# Side-chain swaps in a minibinder against a DUF5678 domain-containing protein

The target was a DUF5678 domain-containing protein from the Terrabacteria group.

Target sequence: MANQYEIRLKGHLSSQWASYFEGFKLVLGENGETVLTGEVIDQSALHGLLDRIRDLGLPLLAVNLLQNEKGRGSGPAQTETENEN

Starting binder sequence: SMEQERLAKKLKKAYERVMASKDKEEFVRNYRKFYRVLKEVVKEFGPDPELDNVANFLRVLLKASGNLPLGVLYLLVKHYYKDLKRIKKEIQAQ

Modelled complex:
């Protein structure tokens, strides 16, 4: 069915926005980040989630797929070079 | 400006290669090239917070691309390229 995603944003979501992301666990970090964790049913749902995040104006920091495939080289702690080809 | 037009054309060509990709390995390779051009665009067209925000979404999606299905990647890259065109008329004109 769904894939588990972790999404990190710079800044804290105010509590009024918590219902906007129903079904997601929301954690406000001491580092000033917001971490959303939850299931995303399909491609359209992911697109809609990212659009809602963009409309908030908080910078997107990361998108991590947690339970779909095993963790791989694109894992969350890696620094990617931008110039592969 | 002439440099902005040059970069907008370069960006469109790179986008077209992304969208013409036949498999994920080709898609990701072309997406990296597209993002490299996008960084030049952001530099030349900036500062522009709205452009920066869309470019950041595209950067994060590139970093996640190994873990995302190809269909999702097509949808999202196409969507955010449309946003780039809405934000900058020079990109739209290409």
């Amino acid at each position: 069915m769904a894939n588990q995603y972790e999404i990190r944003l710079k800044g804290h979501l105010s509590s009024q926005w918590a219902s906007y992301f129903e079904g997601f666990k929301l954690v406000l970090g001491e580092n000033g980040e917001t971490v959303l964790t939850g299931e995303v049913i399909d491609q359209s749902a992911l697109h809609g989630l990212l659009d809602r995040i963009r409309d908030l104006g908080l910078p997107l920091l990361a998108v991590n797929l947690l339970q779909n495939e095993k963790g791989r080289g694109s894992g969350p702690a890696q620094t990617e070079t931008e110039n592969e080809n | 400006s002439m440099e902005q037009e040059r970069l907008a054309k370069k960006l469109k060509k790179a986008y077209e290669r992304v969208m013409a990709s036949k498999d994920k390995e080709e898609f990701v390779r072309n997406y990296r090239k597209f993002y490299r051009v996008l960084k030049e665009v952001v530099k030349e067209f900036g500062p522009d917070p709205e452009l920066d925000n869309v470019a950041n979404f595209l950067r994060v999606l590139l970093k996640a691309s190994g873990n995302l299905p190809l269909g999702v990647l097509y949808l999202l890259v196409k969507h955010y390229y449309k946003d780039l065109k809405r934000i900058k008329k020079e990109i739209q004109a290409q």

All structures and changes in binding described here were predicted by computation rather than measured.

## 1. Val60Met + Asp83Gln

With Val60Met + Asp83Gln, the binder's predicted association with the target seemed to deteriorate. On binder helix 3, Val60 had rested against target Leu60, Leu61 and Ala62, while Asp83 on helix 4 had formed a salt bridge with target Arg54. The variant could not be placed reliably on the target. The longer methionine, the lost charge or both may have been responsible. The starting design remained the reference, meaning the best design so far and the one on which each new variant was built.

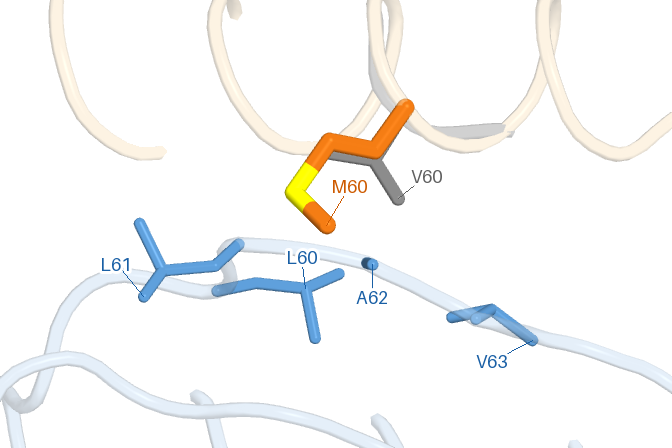
Val60Met overlaid on the earlier pose, with the old side chain gray, the new one orange and target Leu60, Leu61, Ala62 and Val63 blue. Here and below, any dashes link polar atoms that lie close in one sampled model; the text counts only contacts that most of the models share.

## 2. Gly71His

After Gly71His, the binder was predicted to hold the target more loosely than the reference did. Gly71, on binder helix 4, had only grazed target Gln43, and no dependable binding arrangement emerged with histidine. There may have been too little room for a ring where glycine had no side chain.

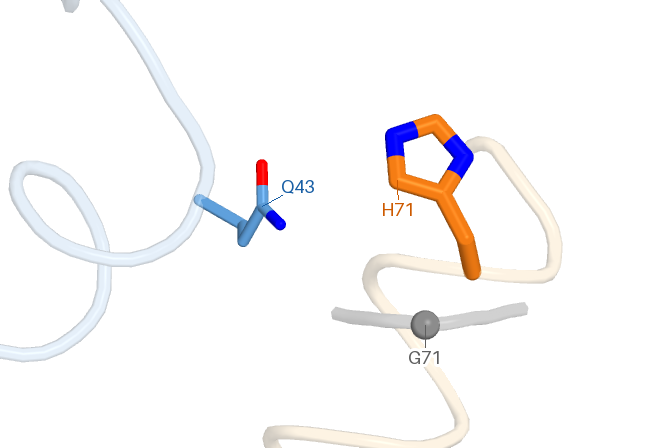
Gly71His beside target Gln43.

## 3. Lys63Ala + Asp83Gly

For Lys63Ala + Asp83Gly, the prediction was weakened binding. Binder Lys63 had made no lasting target contact, whereas Asp83 had paired with target Arg54, and the variant's placement was uncertain. Both variants lacking Asp83 fared worse, suggesting that its salt bridge mattered, but neither isolated that swap. Glycine can also destabilize a helix.

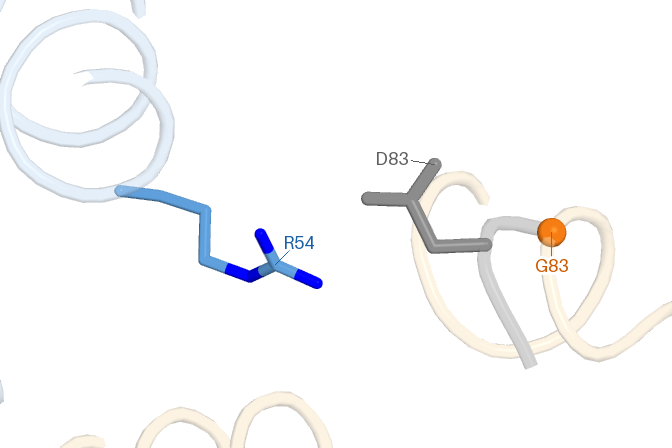
Asp83Gly beside target Arg54.

## 4. Phe57Tyr + Ala64Glu

With Phe57Tyr + Ala64Glu installed, the design was expected to be an inferior binder. On binder helix 3, Phe57 had nestled among target Leu50, Ile53, Arg54 and Leu60, and Ala64 had touched target Val63. The new contacts could not be determined. Both swaps brought polar groups to largely nonpolar surroundings, where shedding water is costly, so either could have done the harm.

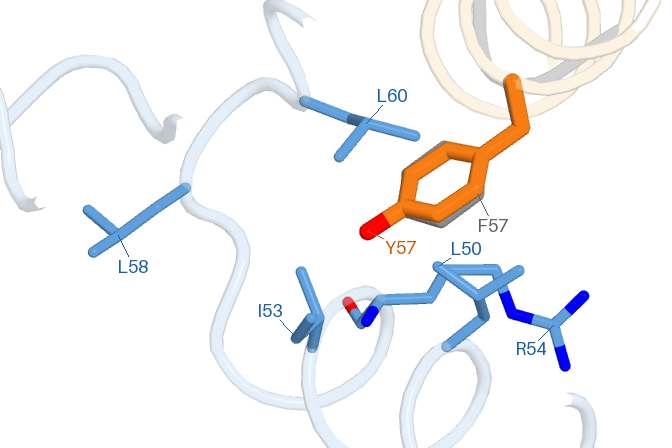
Phe57Tyr overlaid on the earlier pose, among target Leu50, Ile53, Arg54, Leu58 and Leu60.

## 5. Lys39Arg

The Lys39Arg variant was predicted to bind about as well as the reference. Neither side chain at this position on binder helix 2 engaged the target steadily, and the positive charge was preserved. Elsewhere, binder Asp83 came near the similarly charged target Asp51, without evident cost. The swap was not kept.

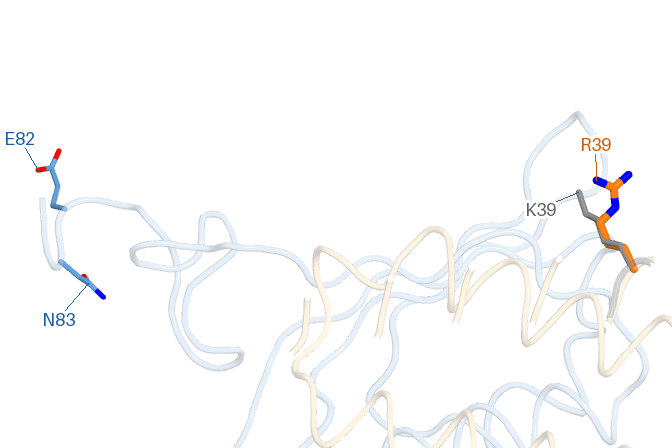
Lys39Arg with target Glu82 and Asn83.

## 6. Lys33Leu

With Lys33Leu, the modelled association seemed to hold. This site, also on binder helix 2, had no persistent target contact before or after. Binder Asn67 lost touch with target Leu65, but the outcome did not reflect it, and the reference kept its lysine.

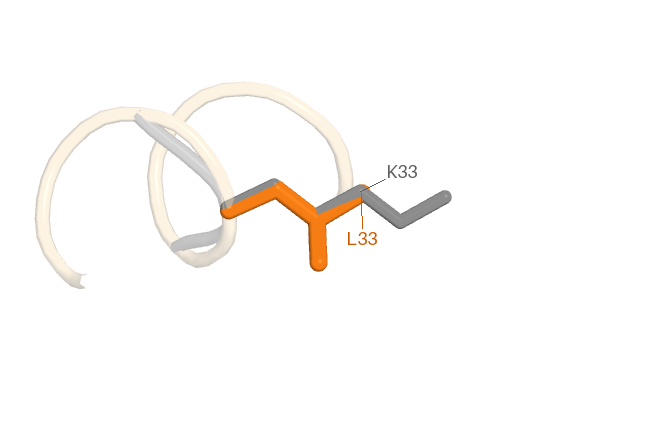
Lys33Leu with the old binder overlaid on the new pose and no target residue near enough to draw.

## 7. Ala8Lys

After Ala8Lys, the binder was computed to hold on about as tightly as the reference. Neither residue made steady contact from binder helix 1, which probably explains why the added length and charge mattered little. This swap was also left behind.

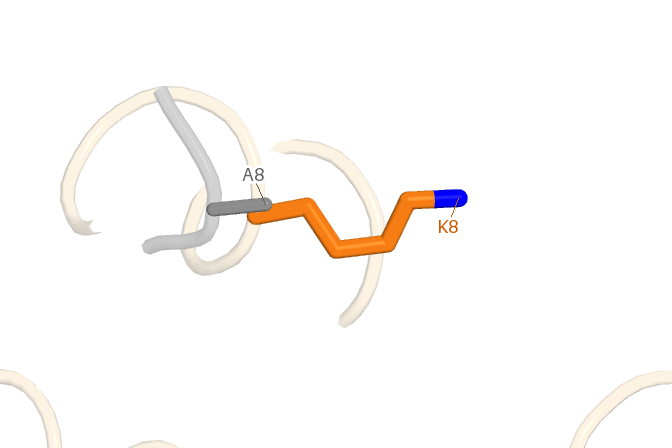
Ala8Lys, with no target residue close enough to show.

## 8. Leu68Met

For Leu68Met, the computed verdict was weaker binding than the reference. Leu68, in the binder loop between helices 3 and 4, had lightly brushed target Tyr5 and Leu46, and the methionine variant gave no trustworthy complex. Such faint contacts did not explain the loss.

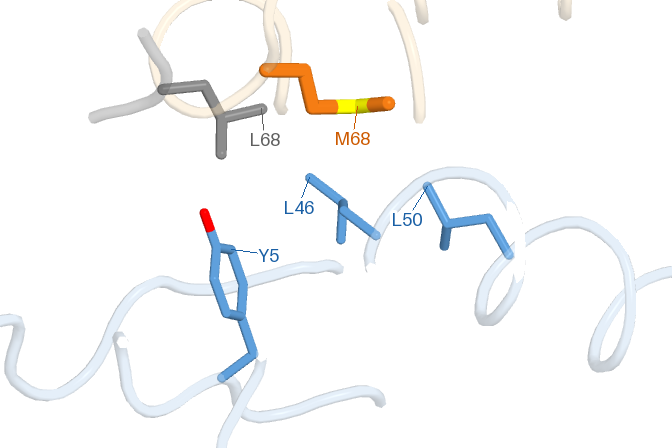
Leu68Met near target Tyr5, Leu46 and Leu50.

## 9. His79Arg

With His79Arg installed, the design was predicted to be a superior binder. On binder helix 4, His79 had leaned on target His47 and hydrogen-bonded to it and to target Asp51. Arginine instead formed salt bridges with target Asp51 and Asp55. Its reach and dependable positive charge probably suited these acidic residues, which lay a helical turn apart. That apparently outweighed its closeness to the positive target Arg54 and the loss of contact between binder Phe57 and target Leu50. This variant became the reference.

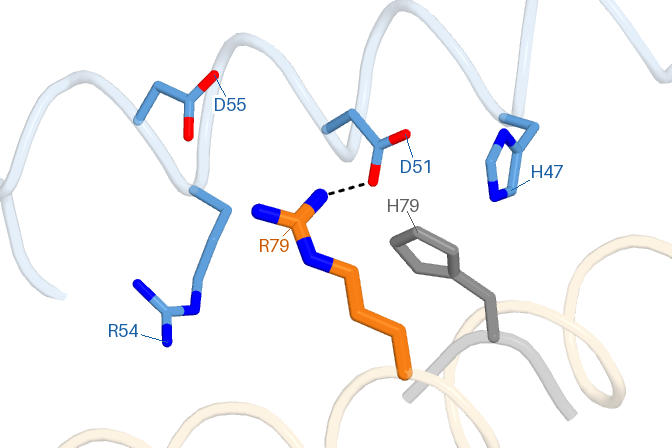
His79Arg with target His47, Asp51, Arg54 and Asp55.

## 10. Phe57Leu

The Phe57Leu variant was predicted to bind far worse than the new reference. Binder Phe57 had lain against target Arg54 and Leu60, and with leucine the binder found no convincing position. Since leucine is also hydrophobic, the site seemed to need more than that, perhaps the size and flat face of the ring.

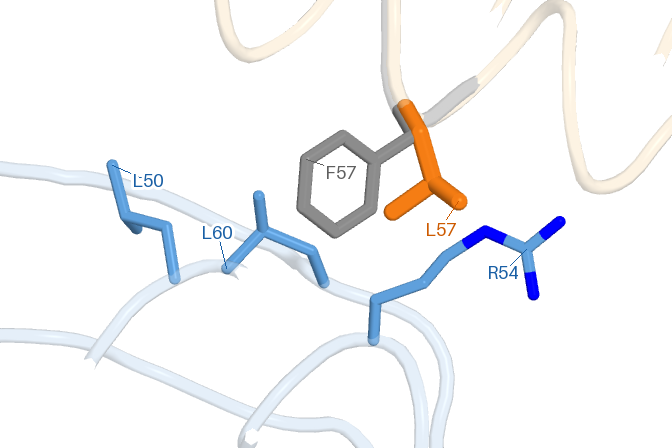
Phe57Leu overlaid on the earlier pose, with target Leu50, Arg54 and Leu60.

## 11. Val60Phe

With Val60Phe, the computed association seemed to deteriorate sharply. Binder Val60 had fitted against target Leu60, Leu61 and Ala62, where a loop runs into a strand, and the variant's contacts were unresolved. A bulky ring probably could not fit there. The earlier methionine variant was consistent with a size limit, although it carried a second swap.

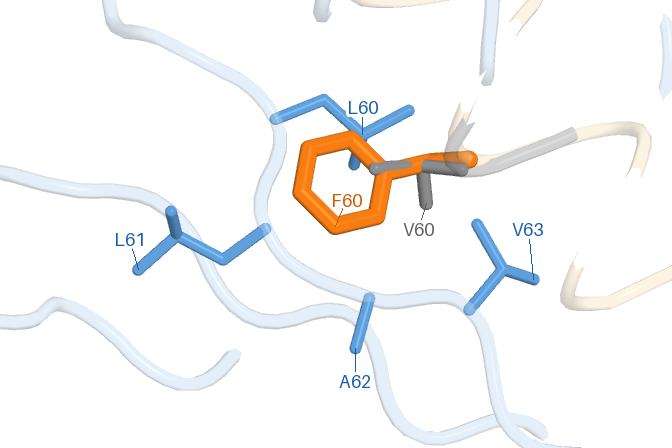
Val60Phe against target Leu60, Leu61, Ala62 and Val63.

## 12. Val72Arg

After Val72Arg, the binder was expected to hold the target far more loosely than the reference did. On binder helix 4, Val72 had been tucked against Gln43, Leu46 and His47 of the target helix. No reliable arrangement was found with arginine, whose length and charge probably clashed with a snug, partly nonpolar site.

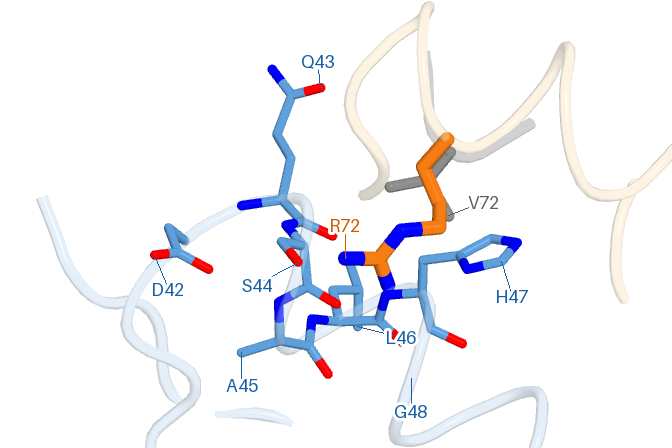
Val72Arg overlaid on the earlier pose, with the target stretch from Asp42 to Gly48.

## 13. Asn67Ile

For Asn67Ile, the prediction was greatly improved binding. At the end of binder helix 3, Asn67 had touched target Leu65 and made a backbone hydrogen bond to target Tyr5. Isoleucine gave up that bond but lay along Val63, Asn64 and Leu65 of the target strand, and binder Phe57 regained contact with target Ile53. Covering more of the strand with a nonpolar side chain was the likely benefit. The variant, carrying His79Arg + Asn67Ile, became the reference.

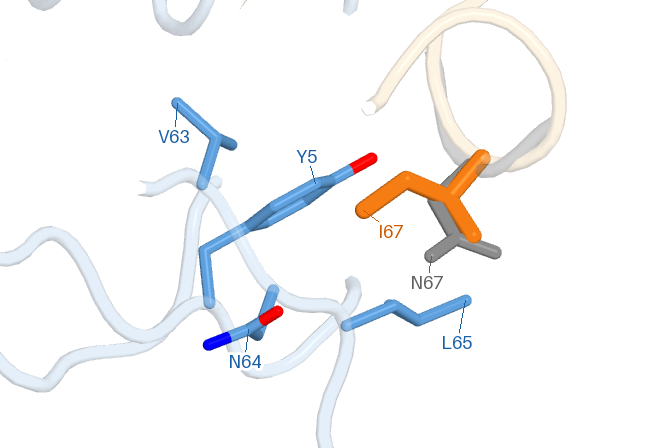
Asn67Ile with target Tyr5, Val63, Asn64 and Leu65.

## 14. Pro69Leu

With Pro69Leu installed, the design was modelled as a far inferior binder. Pro69, in the binder loop after helix 3, had pressed against target Gln43 and Leu46, and the variant had no well-defined place on the target. Proline restricts the backbone, so it may have held the loop in shape as well as supplying contact.

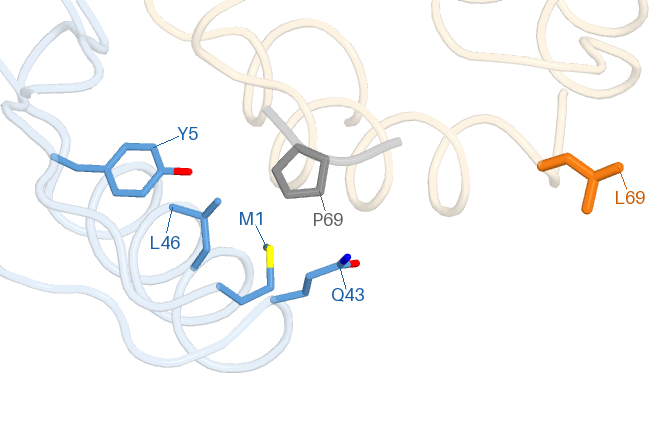
Pro69Leu overlaid on the earlier pose, near target Met1, Tyr5, Gln43 and Leu46.

## 15. Pro69Met

The Pro69Met variant was predicted to bind far worse than the reference. Its placement was too uncertain to show whether anything replaced proline's contacts with target Gln43 and Leu46. Neither branched leucine nor flexible methionine could stand in, which pointed to proline's rigidity or compactness as the useful property.

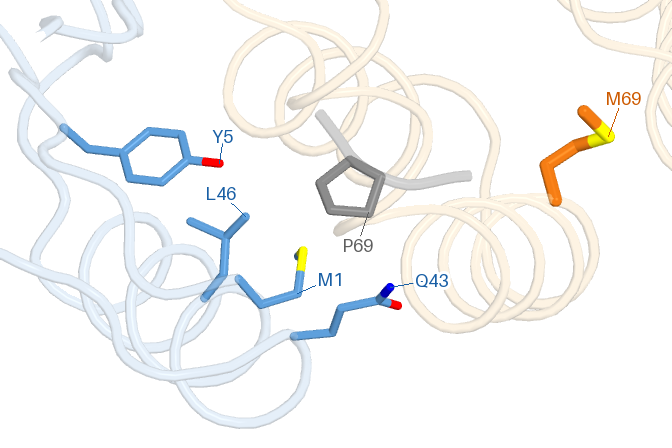
Pro69Met overlaid on the earlier pose, near target Met1, Tyr5, Gln43 and Leu46.

## 16. Ile67Leu

With Ile67Leu, the predicted association seemed to deteriorate greatly. Leucine still met target Asn64 and Leu65 but missed target Val63, and binder Val72 lost contact with target His47. Because leucine and isoleucine are isomers, shape was the probable cause. Isoleucine branches nearer the backbone, which may have fitted the strand better.

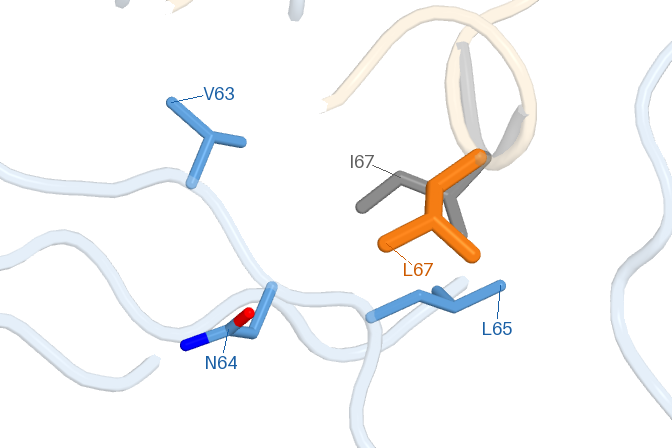
Ile67Leu with the old binder overlaid on the new pose, beside target Val63, Asn64 and Leu65.

## 17. Val54Thr + Tyr80Gln

After Val54Thr + Tyr80Gln, the binder was predicted to hold the target more tightly than the reference did. On binder helix 3, Val54 had lacked steady contact, whereas threonine hydrogen-bonded to target Arg54. On binder helix 4, Gln80 rested against that same arginine as Tyr80 had, and added a hydrogen bond.

Elsewhere, binder Arg86 no longer sat near the like charge of target Arg54, while binder Phe57 and Ala64 lost their respective contacts with target Ile53 and Val63. Giving the target's arginine polar partners plausibly outweighed those losses, though neither swap was tested alone. Both were kept.

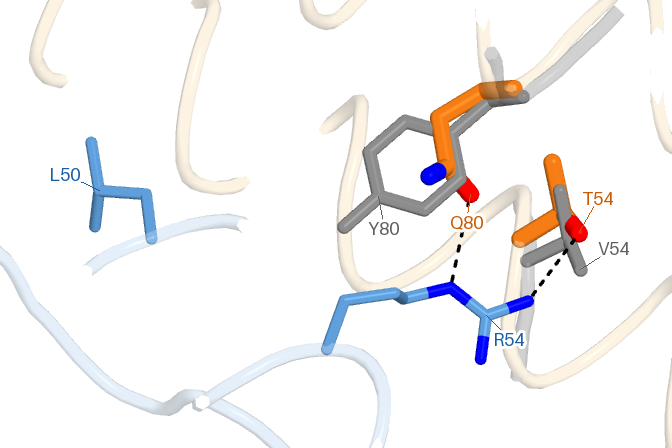
Val54Thr + Tyr80Gln with target Leu50 and Arg54.

## The best design and what the target wanted

The best design carried Val54Thr + Asn67Ile + His79Arg + Tyr80Gln and was predicted to bind far better than the start, with a confidently modelled interface.

Final binder sequence: SMEQERLAKKLKKAYERVMASKDKEEFVRNYRKFYRVLKEVVKEFGPDPELDNTANFLRVLLKASGILPLGVLYLLVKRQYKDLKRIKKEIQAQ

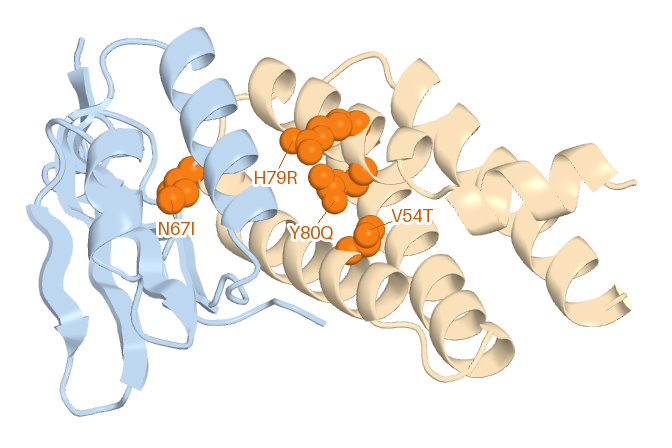
The whole final complex, with the target pale blue, the binder pale orange and side chains that differ from the start as orange spheres.

Along the target's strand and adjoining loop, the predictions favored closely fitted nonpolar side chains on binder helix 3: aromatic Phe57, small Val60 and β-branched Ile67. Binder Asn56, never varied, added a hydrogen bond to the backbone of target Leu60.

Around Gln43, Leu46 and His47 of the target helix, they favored the binder's compact Pro69 and Val72, with its untested Leu75 and Leu76 continuing the packing. Farther along, they favored charged and polar partners: binder Arg79 for target Asp51 and Asp55, and binder Thr54 and Gln80, as a pair, for target Arg54.

The predictions argued against bulk at binder positions 60 and 71, a long charged residue at 72, leucine at 57 or 67, methionine at 68 and replacing Pro69. Added polarity at 57 or 64 and removal of Asp83 also looked unfavorable, though only in paired swaps. The swaps on binder helices 1 and 2, which made no steady target contact, offered no predicted gain.